# Nanobody edits at the surface of a DUF493 protein

The starting nanobody covered a largely hydrophobic surface on its target, a DUF493 domain-containing protein from Bacteroidota. This surface comprised the C-terminal tail of the chain shown, the neighbouring strands and parts of two helices.

Target sequence: MNAKFDLSSFREKLDAHSSFPTLYMFKFIVPKGKENQLASLLPNNEMKLKASSKGTYISATIQVMMPSSDAIIDVYLRASKIDGVIAL

Starting binder sequence: QVQLVESGGGVVQPGRSLRLSCAASGFTLSDYTGGWYRQAPGKQRELVASIAIKTGITNYADSVKGRFTISRDNSKNTMYLQMNSLKPEDTAVYYCATAGDYDGDPYDYWGQGTQVTVSS

Every structure and effect on binding described here was computed, not measured. Residues are numbered sequentially along each chain, without an antibody numbering scheme. All edits were made in the binder, each time on the running best.

## 1. T55Y+I57F

In the binder's CDR2, Thr55 rested against target Phe10 and Tyr76, and Ile57 against target Leu7 and Tyr76. Following T55Y+I57F, the binder was predicted to bind more weakly, and the starting design was retained. No reliable pose emerged. The aromatic rings may have crowded the target helices, although neither edit was tested alone.

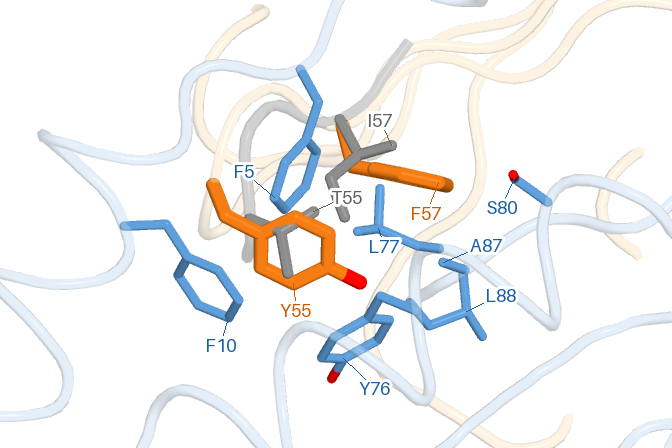
T55Y+I57F near target Phe10 and Tyr76, with old side chains in gray, new ones in orange and target residues in blue. These views use one predicted model apiece and draw its polar contacts as dashes; the text goes by what most predictions agree on, which may be fewer bonds.

## 2. K54R+Y107F

Binder Lys54 grazed target Leu88, while Tyr107 in CDR3 had no steady partner. In predicted binding, K54R+Y107F was superior to the running best, and it was carried forward.

Arg54 lay against target Leu88 and hydrogen-bonded to the backbone of target Met25 and Leu88. Phe107 settled onto target Ile29, Tyr57 and Ile86, although binder Asp103 lost its backbone bond to target Lys50. Either edit could have helped: arginine offers more hydrogen-bond donors than lysine, and phenylalanine has no hydroxyl to bury.

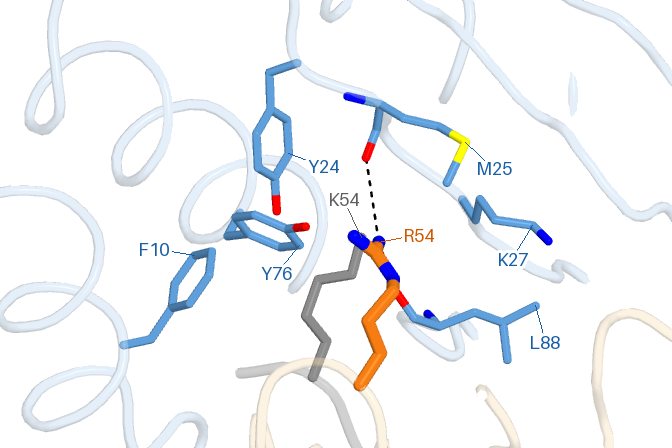
K54R beside target Met25 and Leu88.

## 3. T33P+R54E+D105S

Thr33 in CDR1 touched target Ile86 and Leu88 and bonded to the Ala87 backbone. Binder Arg54 held target Met25 and Leu88, while Asp105 in CDR3 touched target Ser52 and bonded to Ser53. These edits sent predicted binding far below the running best and were discarded.

The binder could not be placed with confidence. Proline and glutamate cannot donate the hydrogen bonds their predecessors could, which may explain the loss.

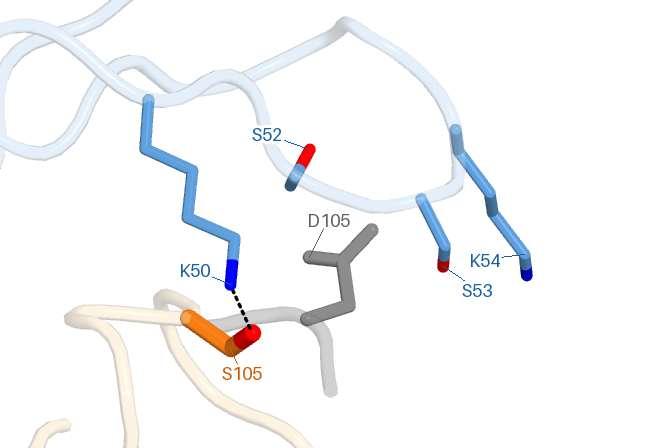
D105S beside target Ser52 and Ser53.

## 4. T33S+T58E

Binder Thr33 sat on the target tail from Ile86 to Leu88, and Thr58 in CDR2 brushed target Lys4, Phe5 and Asp6. The T33S+T58E mutant looked like an improvement in the prediction and became the running best.

Ser33 only skimmed the tail and Glu58 only skimmed target Lys4, but binder Ala52 gained contact with target Ala87. These sparse contacts did not clearly explain the gain.

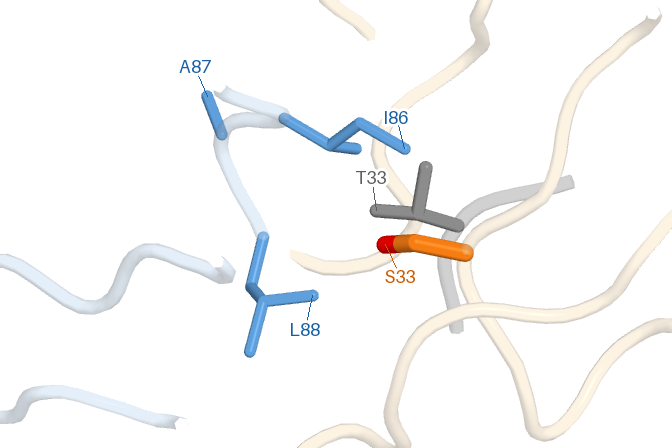
T33S beside target Ile86, Ala87 and Leu88.

## 5. N59I+G100S

Asn59 in CDR2 made marginal contact with target Ser80, as did Gly100 in CDR3 with target Ile29 and Leu88. Following N59I+G100S, the binder was expected to bind more strongly, and both edits were kept.

Ile59 nestled among target Met1, Ala3 and Ser80, Ser100 remained peripheral, and binder Ser33 gained a bond to the target Ala87 backbone. A nonpolar bridge between the target's N-terminus and helix was a plausible cause, though the edits were not separated.

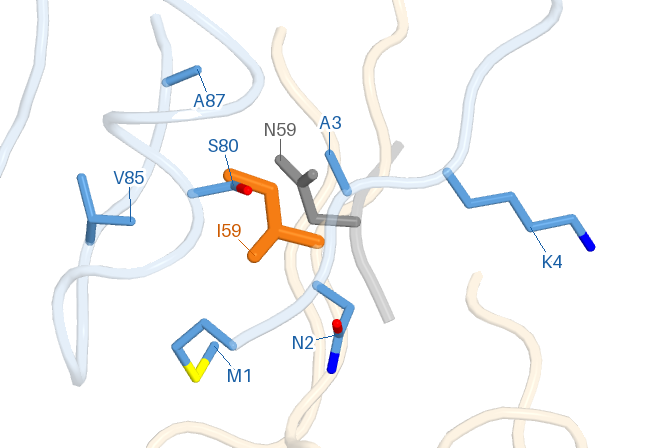
N59I among target Met1, Ala3 and Ser80.

## 6. S33T+I59N

Binder Ser33 bonded to the target Ala87 backbone, and Ile59 contacted target Met1, Ala3 and Ser80. In terms of modelled binding, S33T+I59N made the binder far inferior to the running best, and it was dropped.

Thr33 touched target Leu88 without that bond, and Asn59 kept only target Met1. A polar amide probably replaced isoleucine poorly, though the lost bond may also have mattered.

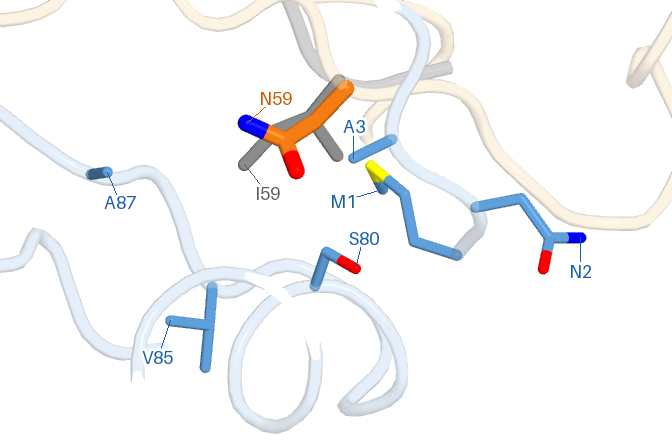
I59N near target Met1, Ala3 and Ser80.

## 7. S33T+E58T+I59N

Binder Glu58 shared a backbone hydrogen bond with target Lys4, while Ser33 and Ile59 held the contacts just described. With all three reverted, computed binding fell steeply, so the running best stood.

Thr33 touched target Leu88, Thr58 paired with target Asp6, and Asn59 met target Lys4. Binder Leu47, Ser50 and Tyr60 lost target Met1, Ile86 and Asn2, respectively. This suggested that the target's N-terminal strand had slipped into a less favorable register.

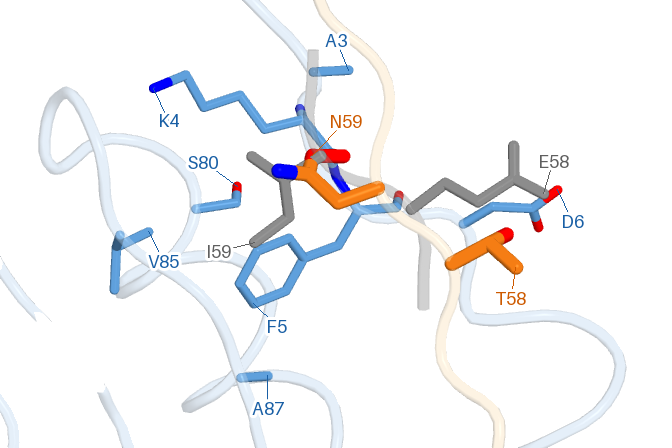
E58T+I59N beside target Lys4, Asp6 and Ser80.

## 8. D103G+G104D+P106V

In CDR3, Asp103 and Gly104 lightly touched target Lys50, and Pro106 lay on target Ser52 and Ser59. This mutant looked like a step forward in predicted binding and was adopted.

Val106 kept those partners and added target Ile29, Lys50 and Ala51. The Gly103 backbone bonded to target Lys50, which Asp104 only grazed. Binder Ser33 lost its bond to target Ala87, and binder Trp110 left target Tyr57. A better-fitting loop may have outweighed these losses.

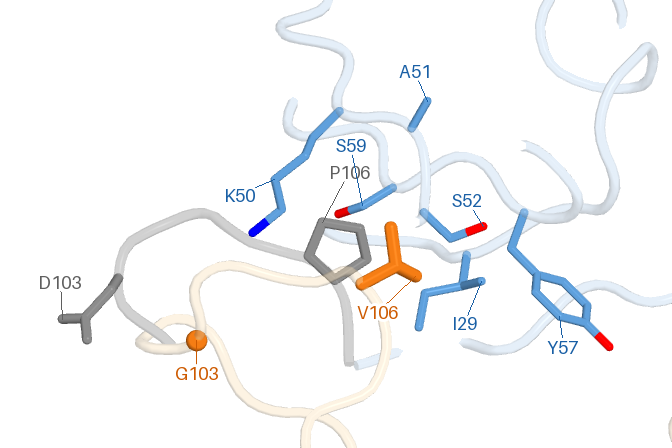
D103G+P106V near target Ile29, Lys50, Ala51 and Ser52.

## 9. A52L+T55I

In CDR2, Ala52 lay against target Ala87 and Leu88, and Thr55 against target Phe10 and Tyr76. Following A52L+T55I, the binder was predicted to bind far more weakly, and neither edit was kept. No dependable pose was found. As in mutant 1, larger side chains may have lacked room here.

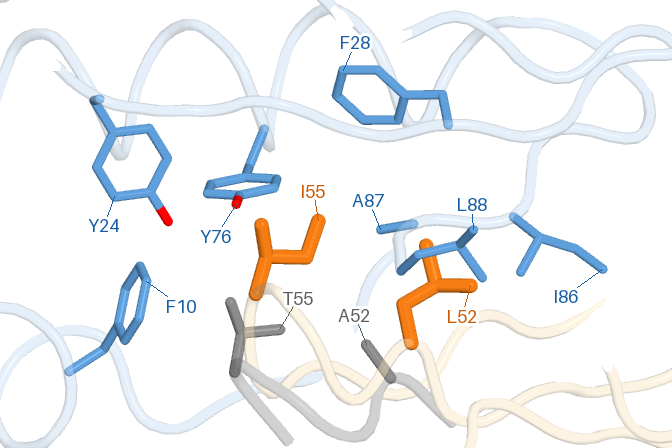
A52L+T55I laid onto the earlier design's pose, near target Phe10, Tyr76, Ala87 and Leu88.

## 10. S50G+I59R

Ser50 in CDR2 contacted target Ile86, while Ile59 now touched target Met1, Ala3 and Val85. S50G+I59R left the binder far inferior in expected binding and was set aside.

Gly50 scarcely reached target Ile86, and Arg59 bonded to the backbone of target Ser80, Ile82 and Val85. Binder Ala99 and Asp101 gained contacts, but binder Tyr37 and Leu47 lost target Ile86 and Met1, and Arg54 lost its bond to target Leu88. The new hydrogen bonds apparently did not repay the lost nonpolar packing.

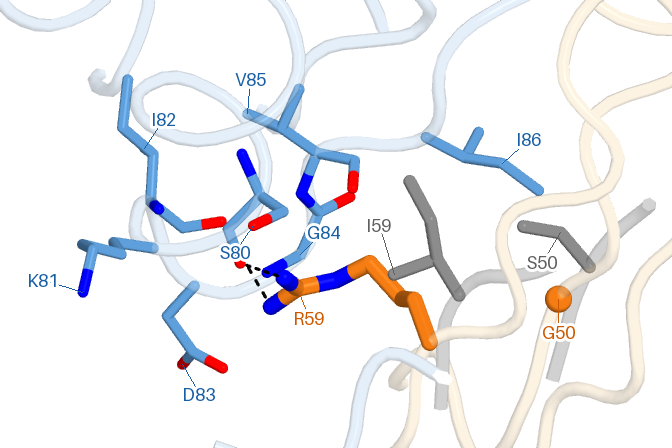
S50G+I59R beside target Ser80, Ile82, Val85 and Ile86.

## 11. R54K+I59N

Binder Arg54 bonded to the backbone of target Met25 and Leu88, and Ile59 sat among target Met1, Ala3 and Val85. R54K+I59N brought predicted binding sharply down and was not retained.

Lys54 touched target Leu88 without those bonds, and Asn59 merely brushed target Ser80 and Val85. CDR3 gained backbone bonds, but binder Asp101 lost its salt bridge to target Lys27. Positive charge alone seemed unable to reproduce arginine's bonding, although I59N could also account for the decline.

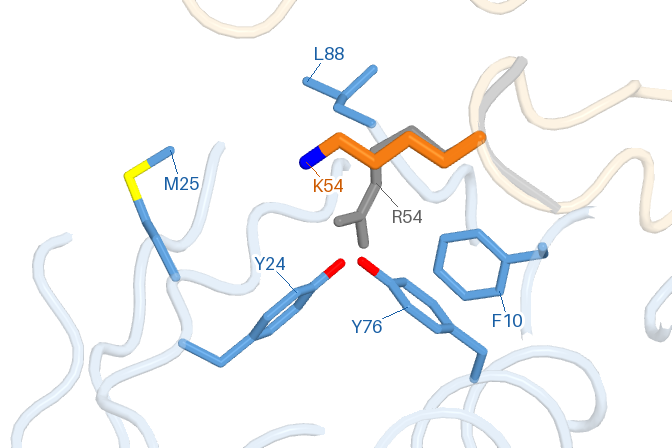
R54K near target Met25 and Leu88, with the old binder laid onto the new pose.

## 12. E58T+I59N

Binder Glu58 lay against target Lys4 and paired with its backbone, while Ile59 contacted target Met1, Ala3 and Val85. The mutant looked like a large step backward in the prediction and was rejected.

Both new residues made only glancing contacts. Binder Leu47, Tyr60 and Asp62 lost interactions with target Met1 or Asn2. As in mutant 7, the original pair appeared to help seat the target's N-terminus against the framework.

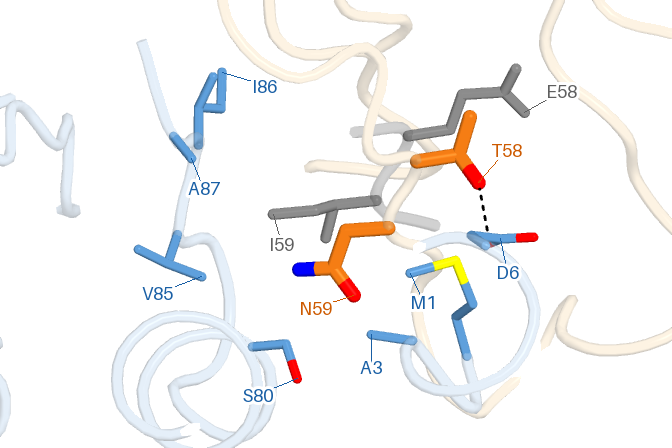
E58T+I59N near target Met1, Ala3, Ser80 and Val85.

## 13. R54I+E58Y+F107I

Binder Arg54 held target Met25 and Leu88, Glu58 paired with target Lys4, and Phe107 covered target Ile29, Tyr57 and Ile86. Following these edits, modelled binding was far weaker, and the running best was unchanged.

The pose was too uncertain to assign contacts. Losing arginine's donors and the phenyl ring together could have weakened separate anchors.

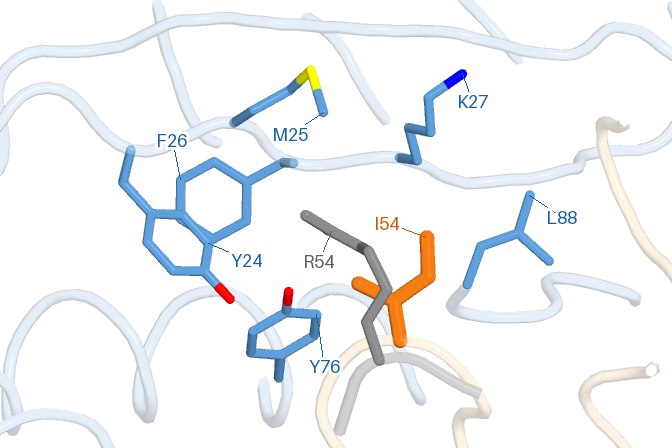
R54I beside target Met25 and Leu88.

## 14. D101R+F107E

In CDR3, Asp101 formed a salt bridge with target Lys27, and Phe107 lay on target Ile29, Tyr57 and Ile86. For predicted binding, D101R+F107E was far inferior to the running best and was discarded.

Arg101 hardly touched target Lys27, and Glu107 kept only target Tyr57. Binder Tyr37 lost target Ile86, and binder Asp105 lost its bonds to target Ser53. A carboxylate probably suited the hydrophobic patch poorly, and the charge reversal at 101 may have added to the cost.

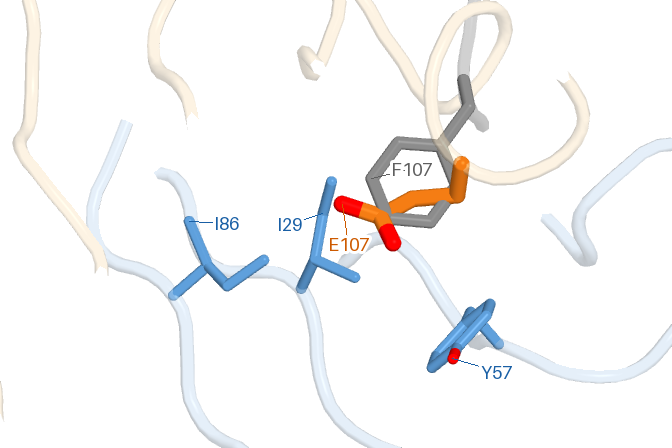
F107E beside target Ile29, Tyr57 and Ile86.

## 15. I57L+E58T+F107D

Binder Ile57 contacted target Phe5 and Tyr76, Glu58 paired with target Lys4, and Phe107 occupied its hydrophobic patch. With these edits, computed binding dropped far below the running best, which stayed in place.

The pose shifted. Leu57 met target Phe10 and Tyr76, Thr58 bonded to target Asp6, and Asp107 had no stable partner. Binder Arg45 gained a salt bridge to target Asp83, but binder Tyr37 left target Tyr57 and Ile86. An acid at 107 was again a likely contributor.

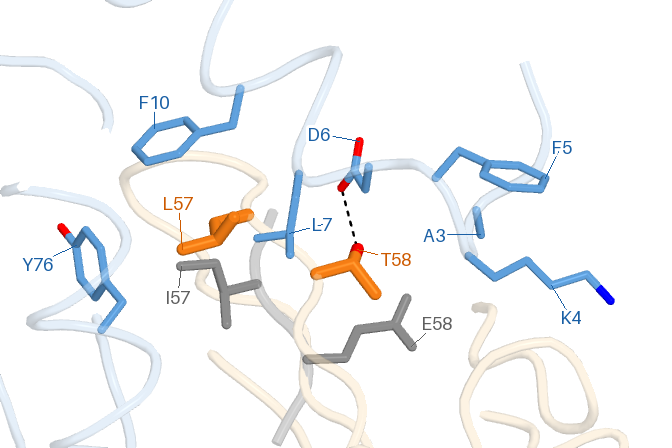
I57L+E58T near target Phe5, Asp6, Phe10 and Tyr76.

## 16. D31I+G56R+I57L

Asp31 in CDR1 had no persistent contact, Gly56 in CDR2 grazed target Lys4, and Ile57 touched target Phe5 and Tyr76. This mutant looked like an improvement in modelled binding and became the running best.

Ile31 and Arg56 engaged no more than their predecessors, whereas Leu57 added target Ala3. Binder Ser33 gained target Leu88, and binder Thr55 gained target Phe5. Closer packing along the target's N-terminal strand may have helped, but no single edit could be credited.

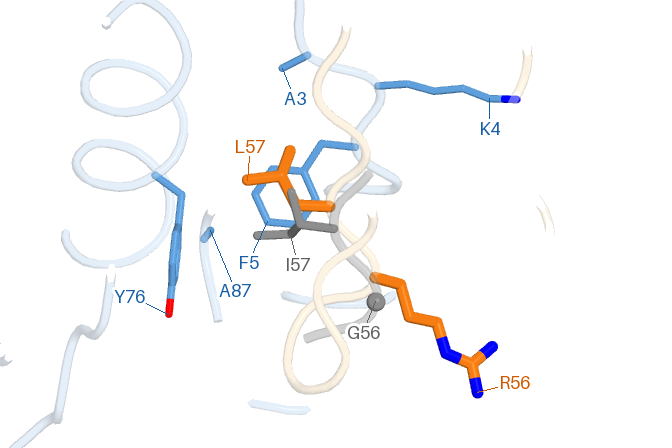
G56R+I57L beside target Ala3, Lys4, Phe5 and Tyr76.

## 17. S100R+D101K

Binder Ser100 and Asp101 now only skimmed target Lys27 and Leu88, with Asp101 also near target Met25. Following S100R+D101K, the binder was predicted to bind about as strongly as before, and the edits were not kept.

Arg100 stayed peripheral, while Lys101 touched target Met25 and bonded through its backbone to target Lys27. Binder Ala99 and Tyr102 gained packing, but binder Asp105 lost its bonds to target Ser53. Gains and losses presumably cancelled.

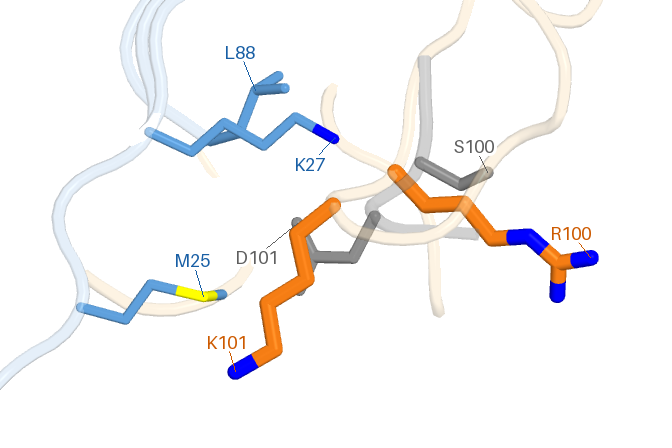
S100R+D101K near target Met25, Lys27 and Leu88.

## 18. R56K+I59L

Binder Arg56 brushed target Lys4, and Ile59 rested on target Met1 and Ser80. In expected binding, R56K+I59L was on par with the running best, which was retained.

Lys56 remained marginal, and Leu59 contacted target Met1, Ala3, Ser80 and Val85, while binder Asp62 lost its bond to target Met1. Position 59 appeared to accept either branched aliphatic residue.

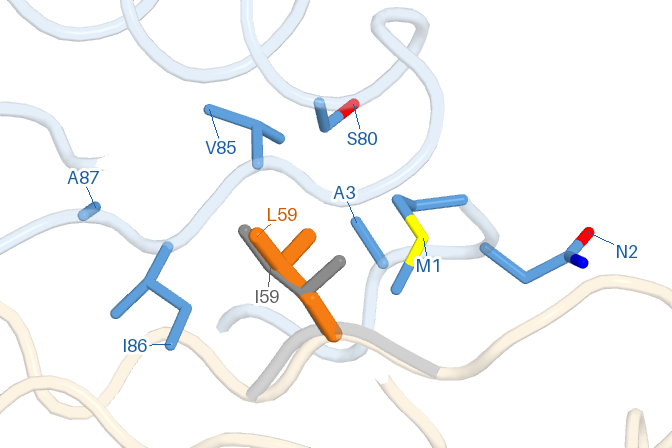
I59L among target Met1, Ala3, Ser80 and Val85.

## The resulting design and what the predictions favor

Mutant 16 was the overall best, with a confidently modelled interface and far better predicted binding than the start. It carried D31I+T33S+K54R+G56R+I57L+T58E+N59I+G100S+D103G+G104D+P106V+Y107F.

Final binder sequence: QVQLVESGGGVVQPGRSLRLSCAASGFTLSIYSGGWYRQAPGKQRELVASIAIRTRLEIYADSVKGRFTISRDNSKNTMYLQMNSLKPEDTAVYYCATASDYGDDVFDYWGQGTQVTVSS

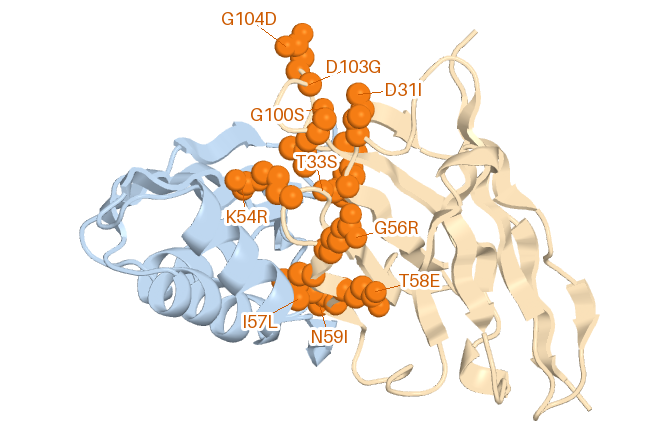
The whole final complex, with the target in pale blue, the binder in pale orange and side chains that differ from the start as orange spheres.

Because edits came in groups, preferences at single positions remain inferences. The predictions favored nonpolar cover on two target patches. Binder Phe107, flanked by Val106 and framework Tyr37, covered target Ile29, Tyr57 and Ile86, while isoleucine or leucine at binder position 59 lay between target Met1 and Ser80. Binder Leu57 extended this packing to target Ala3, Phe5 and Tyr76.

The favored polar contacts largely involved the target's backbone. Binder Arg54 bonded to target Met25 and Leu88, binder Glu58 and Tyr60 paired with target Lys4 and Asn2, and binder Asp105 held target Ser53. Small residues, namely binder Ser33, Ala52 and Thr55, suited the close approach to the tail and helices, whereas positions 100 and 101 tolerated positive charge together.

The predictions argued against designs with added bulk at binder positions 52 and 55, asparagine or arginine at 59, an acid at 107, or the loss of arginine at 54.